The target is a bacterial ketoacyl reductase, with this sequence: MSHAAKALIVITGASSGIGLATAKLLSSRGHALLLLARRVEPMNALNLPNTLCRAVDVTDIDAFSAAVKEAQQQFGPIDALVNNAA

The starting design is a 70-residue minibinder: SLSSEEIARVIAYPIEKYSDRTVVIDIEPGDPQRVRIFRKSPDFDKDKDIPLLVFVLNESNQISILRRIA

The predicted pose of the binder on its target:
């Protein structure tokens, strides 16, 4: 009952291709997500539950870390990182 | 050849299998794309650590498993 979202998973490059498919699958299995890409609009359009979308260039370590901290405050500690930024 | 959804299942498997510790999955751009799956340690470095599994995706999304590490 308190386990609607099982793990926080961070996915970079989540707006298309393998990243998008992975986000959809993991969301359908109840995971909480942090989705990162340079543009946030395609990720927001997914309307996934328990998901935070942020426009972040993953080479900007400070912005990346800030997004991760925000997601962890909301969803708990990271269980996985899918590094798929292209 | 595998669809993006089938590849997503391959990626999701180690995340759910190793739920007691953090997993890092590194997808290198290119053709073929190299996918490396690591168990994160405190001093994780994708260029130094040995991955649990390595596979490649060619331009037709065909998977070839290159390496399995215990």
């Amino acid at each position: 009952m308190s386990h609607a979202a099982k793990a926080l998973i961070v996915i970079t490059g989540a707006s298309s291709g393998i990243g998008l498919a992975t986000a959809k699958l993991l969301s359908s299995r109840g995971h909480a997500l942090l989705l990162l890409a340079r543009r946030v609009e395609p990720m927001n359009a997914l309307n996934l539950p328990n998901t935070l979308c942020r426009a972040v260039d993953v080479t900007d370590i400070d912005a990346f870390s800030a997004a991760v901290k925000e997601a962890q405050q909301q969803f708990g500690p990271i269980d996985a990182l899918v590094n798929n930024a292209a | 050849s595998l669809s993006s959804e089938e590849i997503a299942r391959v990626i999701a498997y180690p995340i759910e299998k190793y739920s007691d510790r953090t997993v890092v999955i590194d997808i290198e751009p290119g053709d073929p794309q190299r996918v490396r799956i690591f168990r994160k340690s405190p001093d994780f470095d994708k260029d130094k650590d040995i991955p649990l599994l390595v596979f490649v995706l060619n331009e037709s999304n065909q998977i070839s498993i290159l390496r399995r590490i215990a």

Every structure and binding outcome here comes from computation, not experiment.

## Positions 24 and 25

The first mutant changes binder Val24 to Leu and Ile25 to Met, and predicted affinity decreases. Both sit in the binder's first strand. Val24 grazes target Leu81, while Ile25 forms backbone hydrogen bonds with target Leu81 and Asn83 and rests against Val82. The mutant has no reliable pose. Both substitutions remove beta-branched side chains, which favor strands, so the pairing may be less stable.

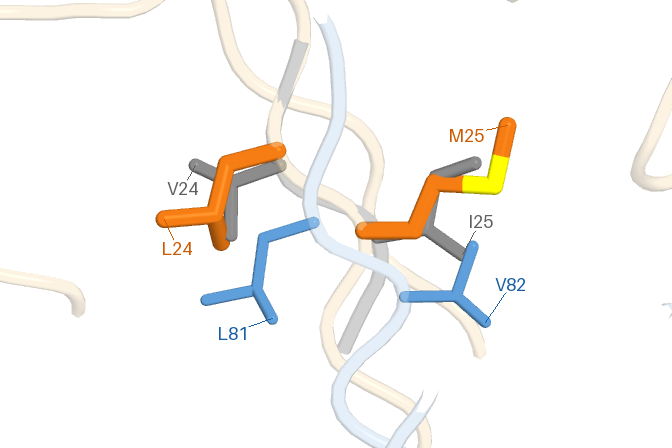
Binder Val24 to Leu and Ile25 to Met beside target Leu81 and Val82, with old side chains gray, new ones orange and target residues blue. The close-ups each come from a single predicted structure, whose polar contacts are dashed; a bond that most other predictions lack is treated as absent in the text.

## Positions 8 and 27

Changing Ala8 to Gly and Ile27 to Glu in the starting design is predicted to be strongly deleterious. Ala8, in the first helix, nestles against target Ala21, Thr22 and Leu25. Ile27 pairs its backbone with target Asn83 and contacts Asn84. No dependable binding mode emerges. Glycine may loosen the helix, or glutamate may fit poorly, but the effects cannot be separated.

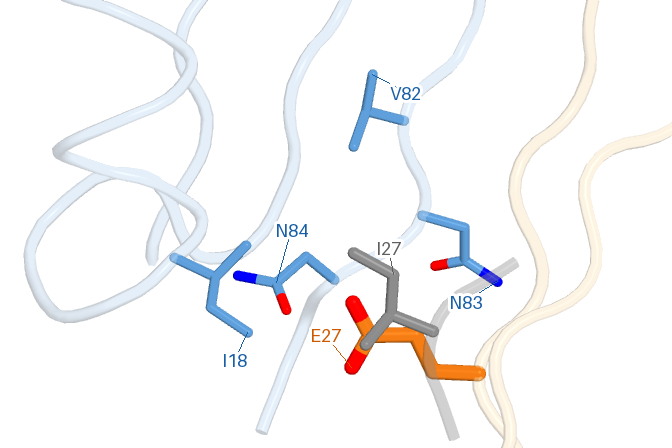
Binder Ile27 to Glu, overlaid on the incumbent's pose near target Ile18, Asn83 and Asn84.

## Positions 7 and 26

With Ile7 to Glu and Asp26 to Gly, predicted affinity decreases sharply. In the incumbent, helix residue Ile7 leans on target Ile18, and strand residue Asp26 hydrogen-bonds to target Asn83. The mutant cannot be placed with confidence. Plausible costs are a charge at a hydrophobic contact and the loss of a hydrogen-bonding side chain.

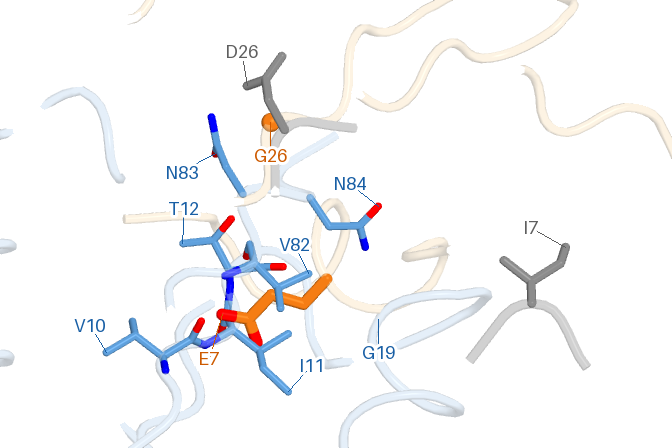
Binder Ile7 to Glu and Asp26 to Gly, overlaid on the incumbent's pose, with target residues including Val82, Asn83 and Asn84.

## Positions 8 and 15

Ala8 to Phe together with Ile15 to Phe is predicted to be highly deleterious. Both positions lie in the first helix, where Ala8 meets a target helix and Ile15 contacts target Ile9 and Ala80. The mutant's pose is uncertain, and either aromatic ring could be too large for its site.

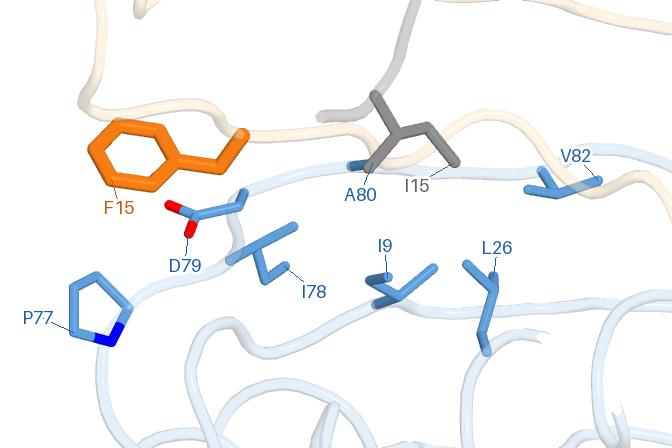
Binder Ile15 to Phe, overlaid on the incumbent's pose near target Ile9, Leu26 and Ala80.

## Position 15

Ile15 to Phe alone brings a large decrease in predicted affinity, again without a trustworthy pose. The space beside target Ile9 and Ala80 seems to suit a branched aliphatic group better than a rigid ring. This substitution could account for the previous result, so the effect of Phe8 remains unknown.

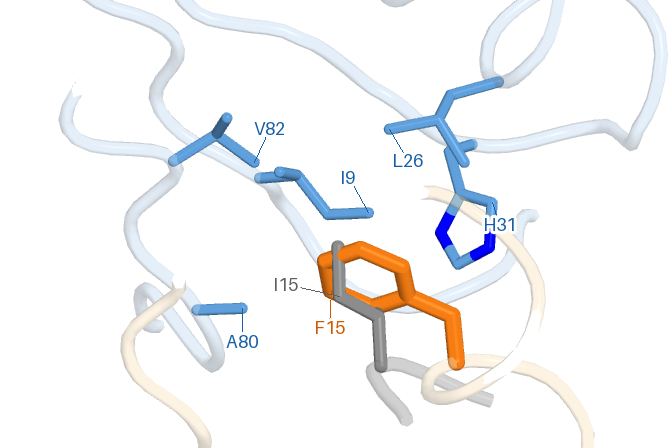
Binder Ile15 to Phe among target Ile9, Leu26, His31, Ala80 and Val82.

## Positions 12 and 27

The combination of Ala12 to Glu and Ile27 to Ser is predicted to be neutral. Helix residue Ala12 only skims the target, whereas Glu12 forms a salt bridge with target Arg29 and a hydrogen bond with His31. Ser27 keeps the backbone bond to target Asn83 and hydrogen-bonds to Asn84.

The pose also shifts. Binder Lys40 gains a salt bridge to target Asp79, but binder Ala8 leaves target Ala21 and Thr22, and binder Arg9 leaves target Leu25. Gains and losses may cancel, and the starting design remains the incumbent.

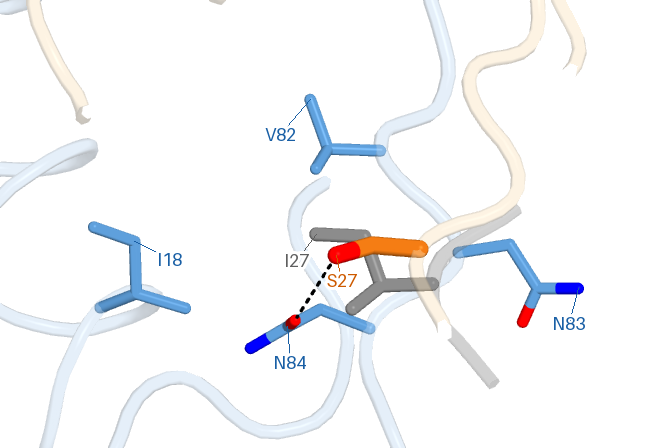
Binder Ile27 to Ser with target Ile18, Val82, Asn83 and Asn84.

## Positions 11 and 57

Predicted affinity decreases steeply with Ile11 to Asn and Leu57 to Pro. Ile11, in the first helix, lightly touches target Ile18, Thr22 and Val82, and Leu57, in the third strand, just reaches target Ile18. No convincing complex is found. Since the old contacts are marginal, the damage may be to the binder's fold: asparagine replaces a hydrophobic group, and proline tends to disrupt strands.

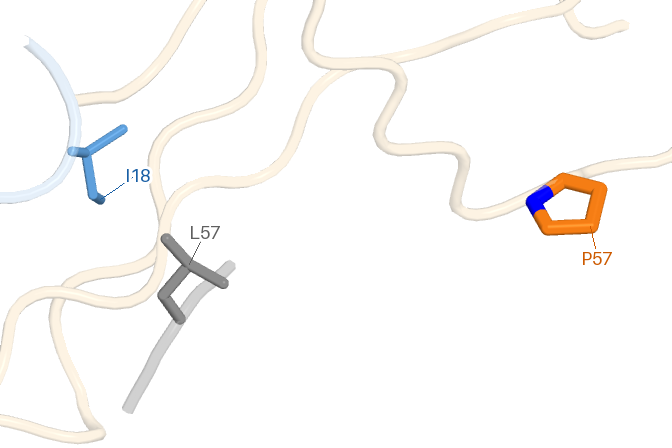
Binder Leu57 to Pro, overlaid on the incumbent's pose near target Ile18.

## Back to positions 24 and 25

A mutant carrying Val24 to Phe and Ile25 to Gln shows a large decrease in predicted affinity. The incumbent's strand runs along target Leu81 to Asn83, but the mutant finds no clear placement. Beta-branching is again lost at both positions, and a polar glutamine beside target Val82 may add to the cost.

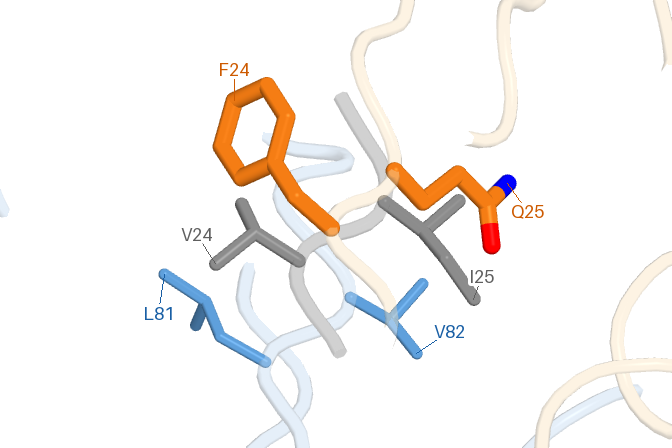
Binder Val24 to Phe and Ile25 to Gln beside target Leu81 and Val82.

## Position 22

Binder Thr22 to Ile is predicted to be strongly beneficial, and this mutant becomes the incumbent. In the first strand, the threonine hydrogen-bonds to the backbone of target Ile78 and lies against Asp79. Isoleucine keeps only the Asp79 contact. Elsewhere, binder Ile11 settles against the target's Thr22, and binder Glu16 loses its hydrogen bond to target His31. These contacts do not obviously explain so large a gain. Perhaps a more hydrophobic residue that is still beta-branched seats the strand better.

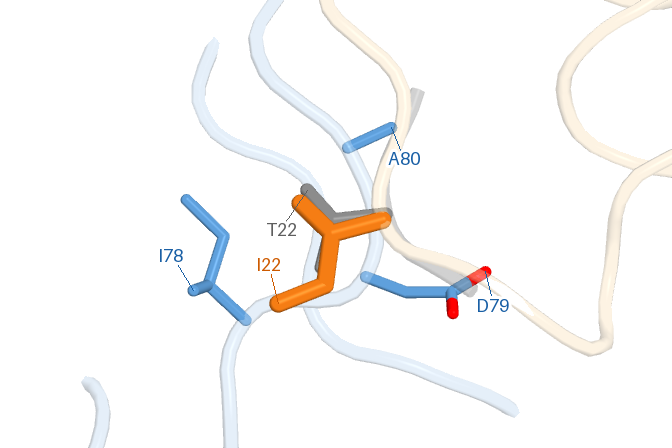
Binder Thr22 to Ile next to target Ile78, Asp79 and Ala80.

## Positions 61 and 68

Adding Asn61 to Asp and Arg68 to Glu increases predicted affinity, and both substitutions are carried forward. They lie in the second helix and make no consistent target contact before or after. The binder becomes more negative, which might matter for its fold or for long-range electrostatics, but the contacts offer no explanation.

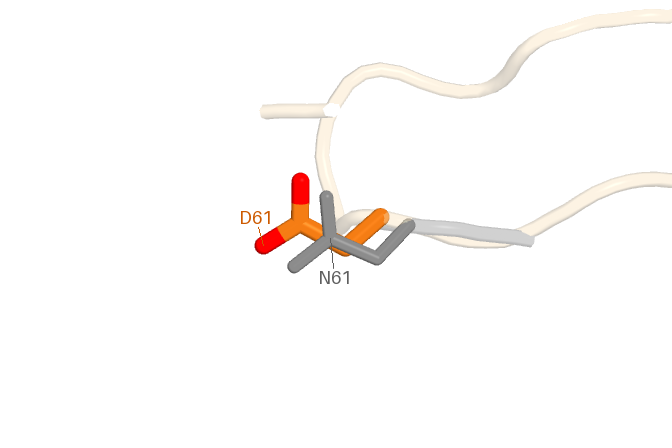
Binder Asn61 to Asp, with no target residue close enough to draw.

## Position 14

Against the new incumbent, Pro14 to Val is predicted to be deleterious. Neither residue holds a contact with the target from this spot in the first helix. Binder Glu16 regains its hydrogen bond to target His31, while binder Val23 loses contact with target Ala80. An indirect effect through the shape of the helix is possible.

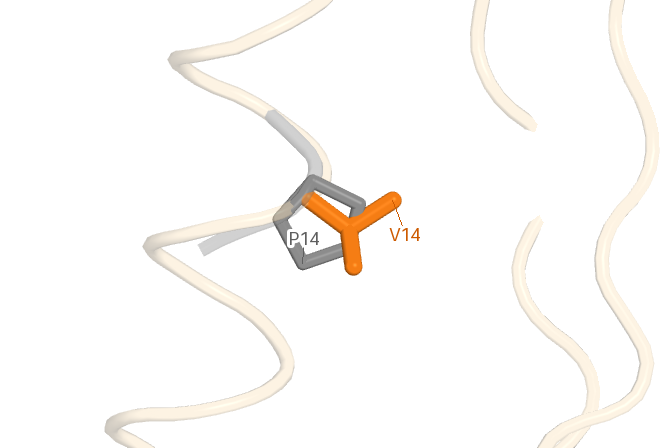
Binder Pro14 to Val, with no target residue within drawing range.

## Position 19

Ser19 to Ala causes a large decrease in predicted affinity. Ser19 sits in the loop between the first helix and first strand, with no stable target contact. Ala19 brushes target Asp79, and binder Arg9 loses contact with target Leu25. These changes seem too small for the outcome. Serine's hydroxyl often stabilizes turns, so it may help position the helix relative to the strand.

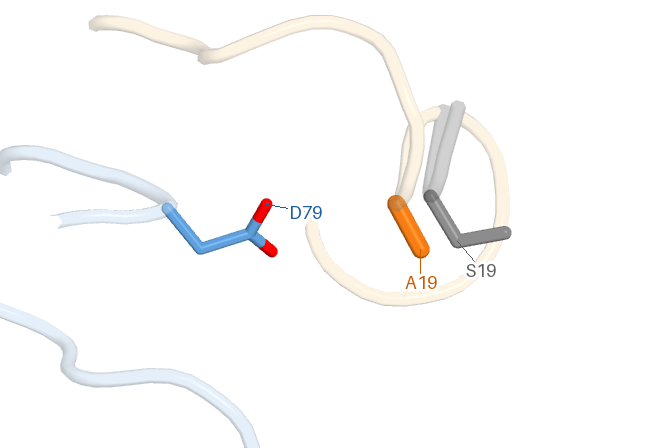
Binder Ser19 to Ala near target Asp79.

## Positions 19 and 60

Pairing Ser19 to Ala with Ser60 to Glu is predicted to be strongly deleterious. Ala19 again just reaches target Asp79, and position 60, in the second helix, makes no lasting target contact with either side chain. Losing Ser19 is probably enough to explain the result.

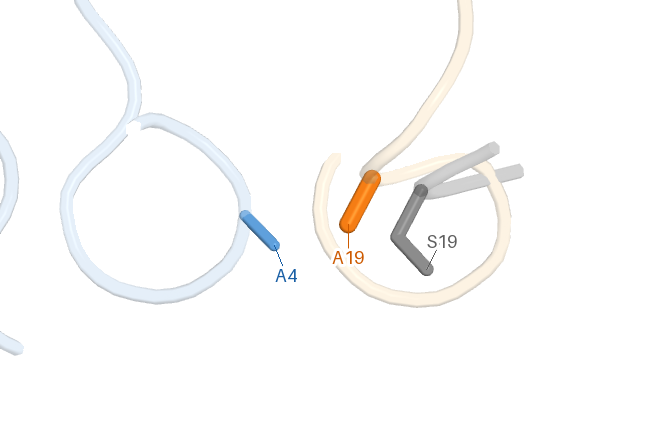
Binder Ser19 to Ala with target Ala4.

## Positions 19 and 46

When Ser19 to Ala comes with Lys46 to Glu, predicted affinity decreases greatly. Ala19 now contacts target Lys6. At loop position 46, lysine's faint contact with target Asn83 disappears, and binder Val23 parts from target Ala80. The cost of Ala19 could mask any effect of Glu46.

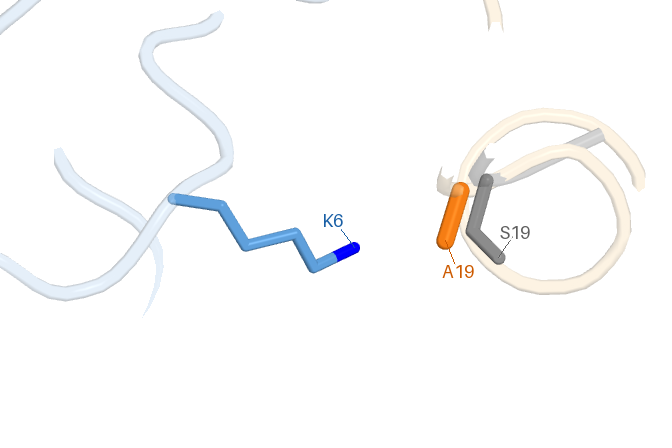
Binder Ser19 to Ala beside target Lys6.

## Positions 31 and 33

Asp31 to Asn with Gln33 to Leu leaves predicted affinity essentially unchanged, so the incumbent stays. Loop position 31 has no regular target contact in either form, and position 33, in the second strand, only grazes target Ile18 before and after. Both appear peripheral.

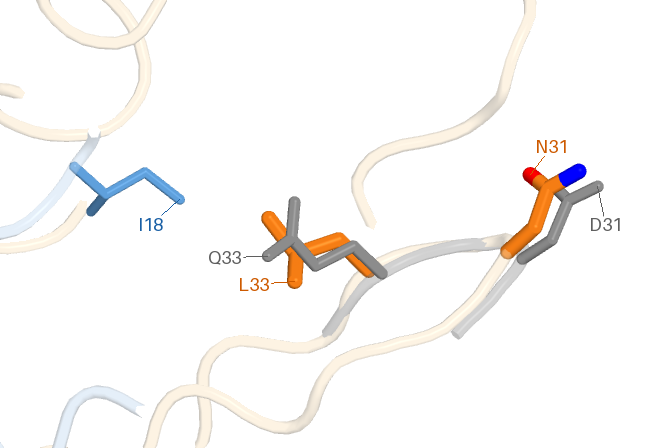
Binder Asp31 to Asn and Gln33 to Leu with target Ile18.

## Back to position 22

Binder Ile22 to Leu is predicted to be deleterious. In this comparison isoleucine touches target Ile78 and Asp79 only lightly, while leucine sits more firmly against both, so closer contact is no guarantee of improvement. Leucine lacks beta-branching and may support the strand less well. Given the earlier result against threonine, the position seems to favor branching and hydrophobicity together.

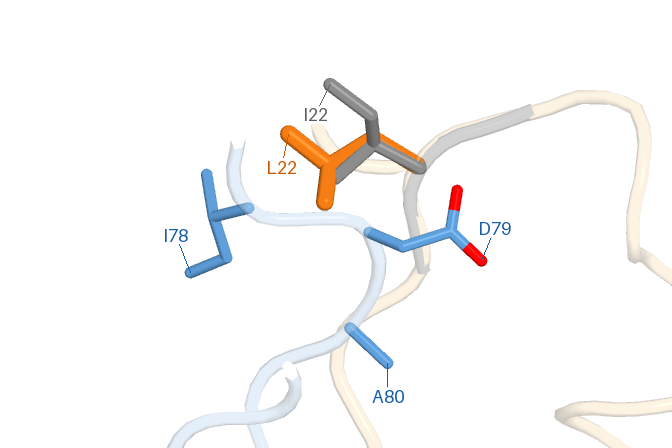
Binder Ile22 to Leu next to target Ile78, Asp79 and Ala80.

## Positions 46 and 60

Lys46 to Glu and Ser60 to Glu, with Ser19 intact, give a large increase in predicted affinity, and both join the incumbent. Where Lys46 hardly reaches target Asn83, Glu46 hydrogen-bonds to it and lies against Leu81. Glu60 has no steady partner on the target. Binder Lys40 gains a salt bridge with target Asp79, although binder Ile15, Val23 and Ile25 lose contacts with target Leu26, Ala80 and Val82, respectively.

The new polar contacts plausibly help, since a carboxylate readily accepts a hydrogen bond from asparagine. Neither substitution is tested alone, however, so the credit belongs to the pair.

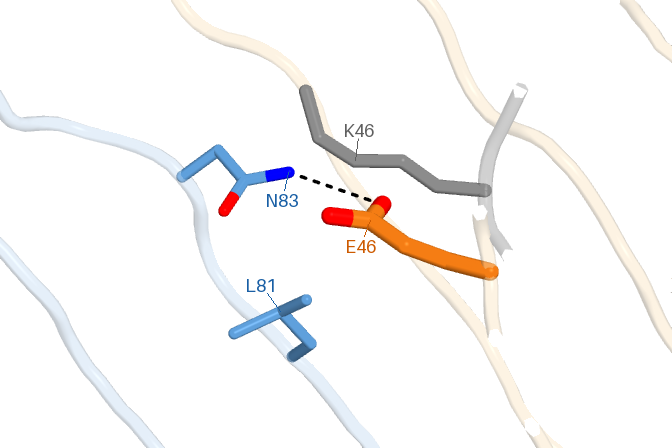
Binder Lys46 to Glu near target Leu81 and Asn83, with the previous binder overlaid on the new pose.

## Positions 19 and 28

Ser19 to Ala plus Glu28 to Leu is predicted to be highly deleterious. Neither original loop residue engages the target consistently, nor does Ala19, and Leu28 merely skims target Asn83, Asn84 and Ala85. Binder Ile22 and Lys40 lose their interactions with target Asp79, and binder Glu46 loses its hydrogen bond to target Asn83. Ala19 is the likeliest cause, as every mutant carrying it fares much worse.

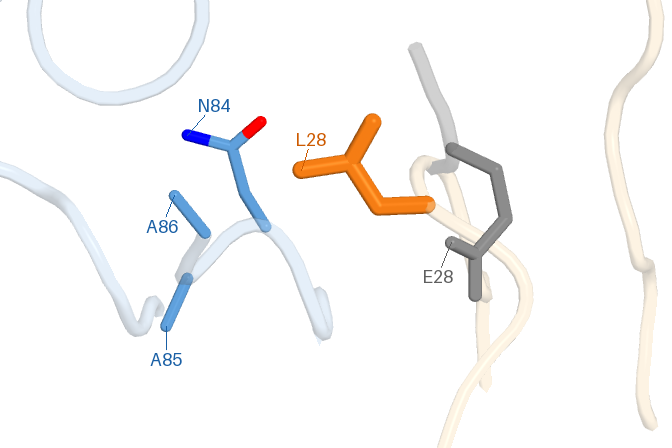
Binder Glu28 to Leu beside target Asn84, Ala85 and Ala86.

## What this target wants

The best design carries Thr22 to Ile, Lys46 to Glu, Ser60 to Glu, Asn61 to Asp and Arg68 to Glu. Its interface is confidently modelled, and its predicted affinity is far above that of the start.

Its sequence is: SLSSEEIARVIAYPIEKYSDRIVVIDIEPGDPQRVRIFRKSPDFDEDKDIPLLVFVLNEEDQISILREIA

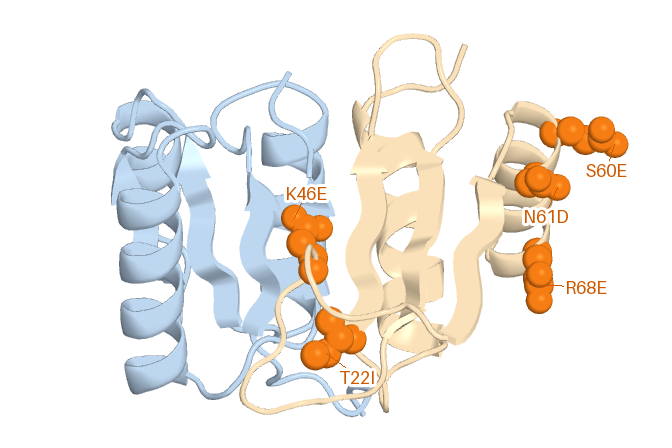
The final complex, with the target pale blue, the binder pale orange and side chains that differ from the start as orange spheres.

The predictions favor a binder strand whose backbone, at Val23, Ile25 and Ile27, pairs with target Asp79, Leu81 and Asn83. Isoleucine is the best residue tried at binder position 22, and paired substitutions suggest keeping beta-branched hydrophobic residues at 24 and 25 too.

Alongside the strand, they favor a helix with an aliphatic face: binder Ile7 against target Ile18, a compact Ala8 against target Ala21, Thr22 and Leu25, Ile11 against target Val82, and Ile15 against target Ile9 and Ala80. Charged side chains complete the modelled interface, with binder Glu16 meeting target Arg29 and His31, Lys40 meeting target Asp79, and Asp26 and Glu46 meeting target Asn83. Acidic residues in the second helix accompany predicted gains without steady target contacts.

The predictions disfavor phenylalanine at binder position 15, leucine at 22 and, on the evidence of double mutants only, glycine or proline in the helix and strand positions tried, or polar residues at 7, 11 and 25. They also favor keeping Pro14 and especially Ser19, which appear to matter even though neither holds on to the target.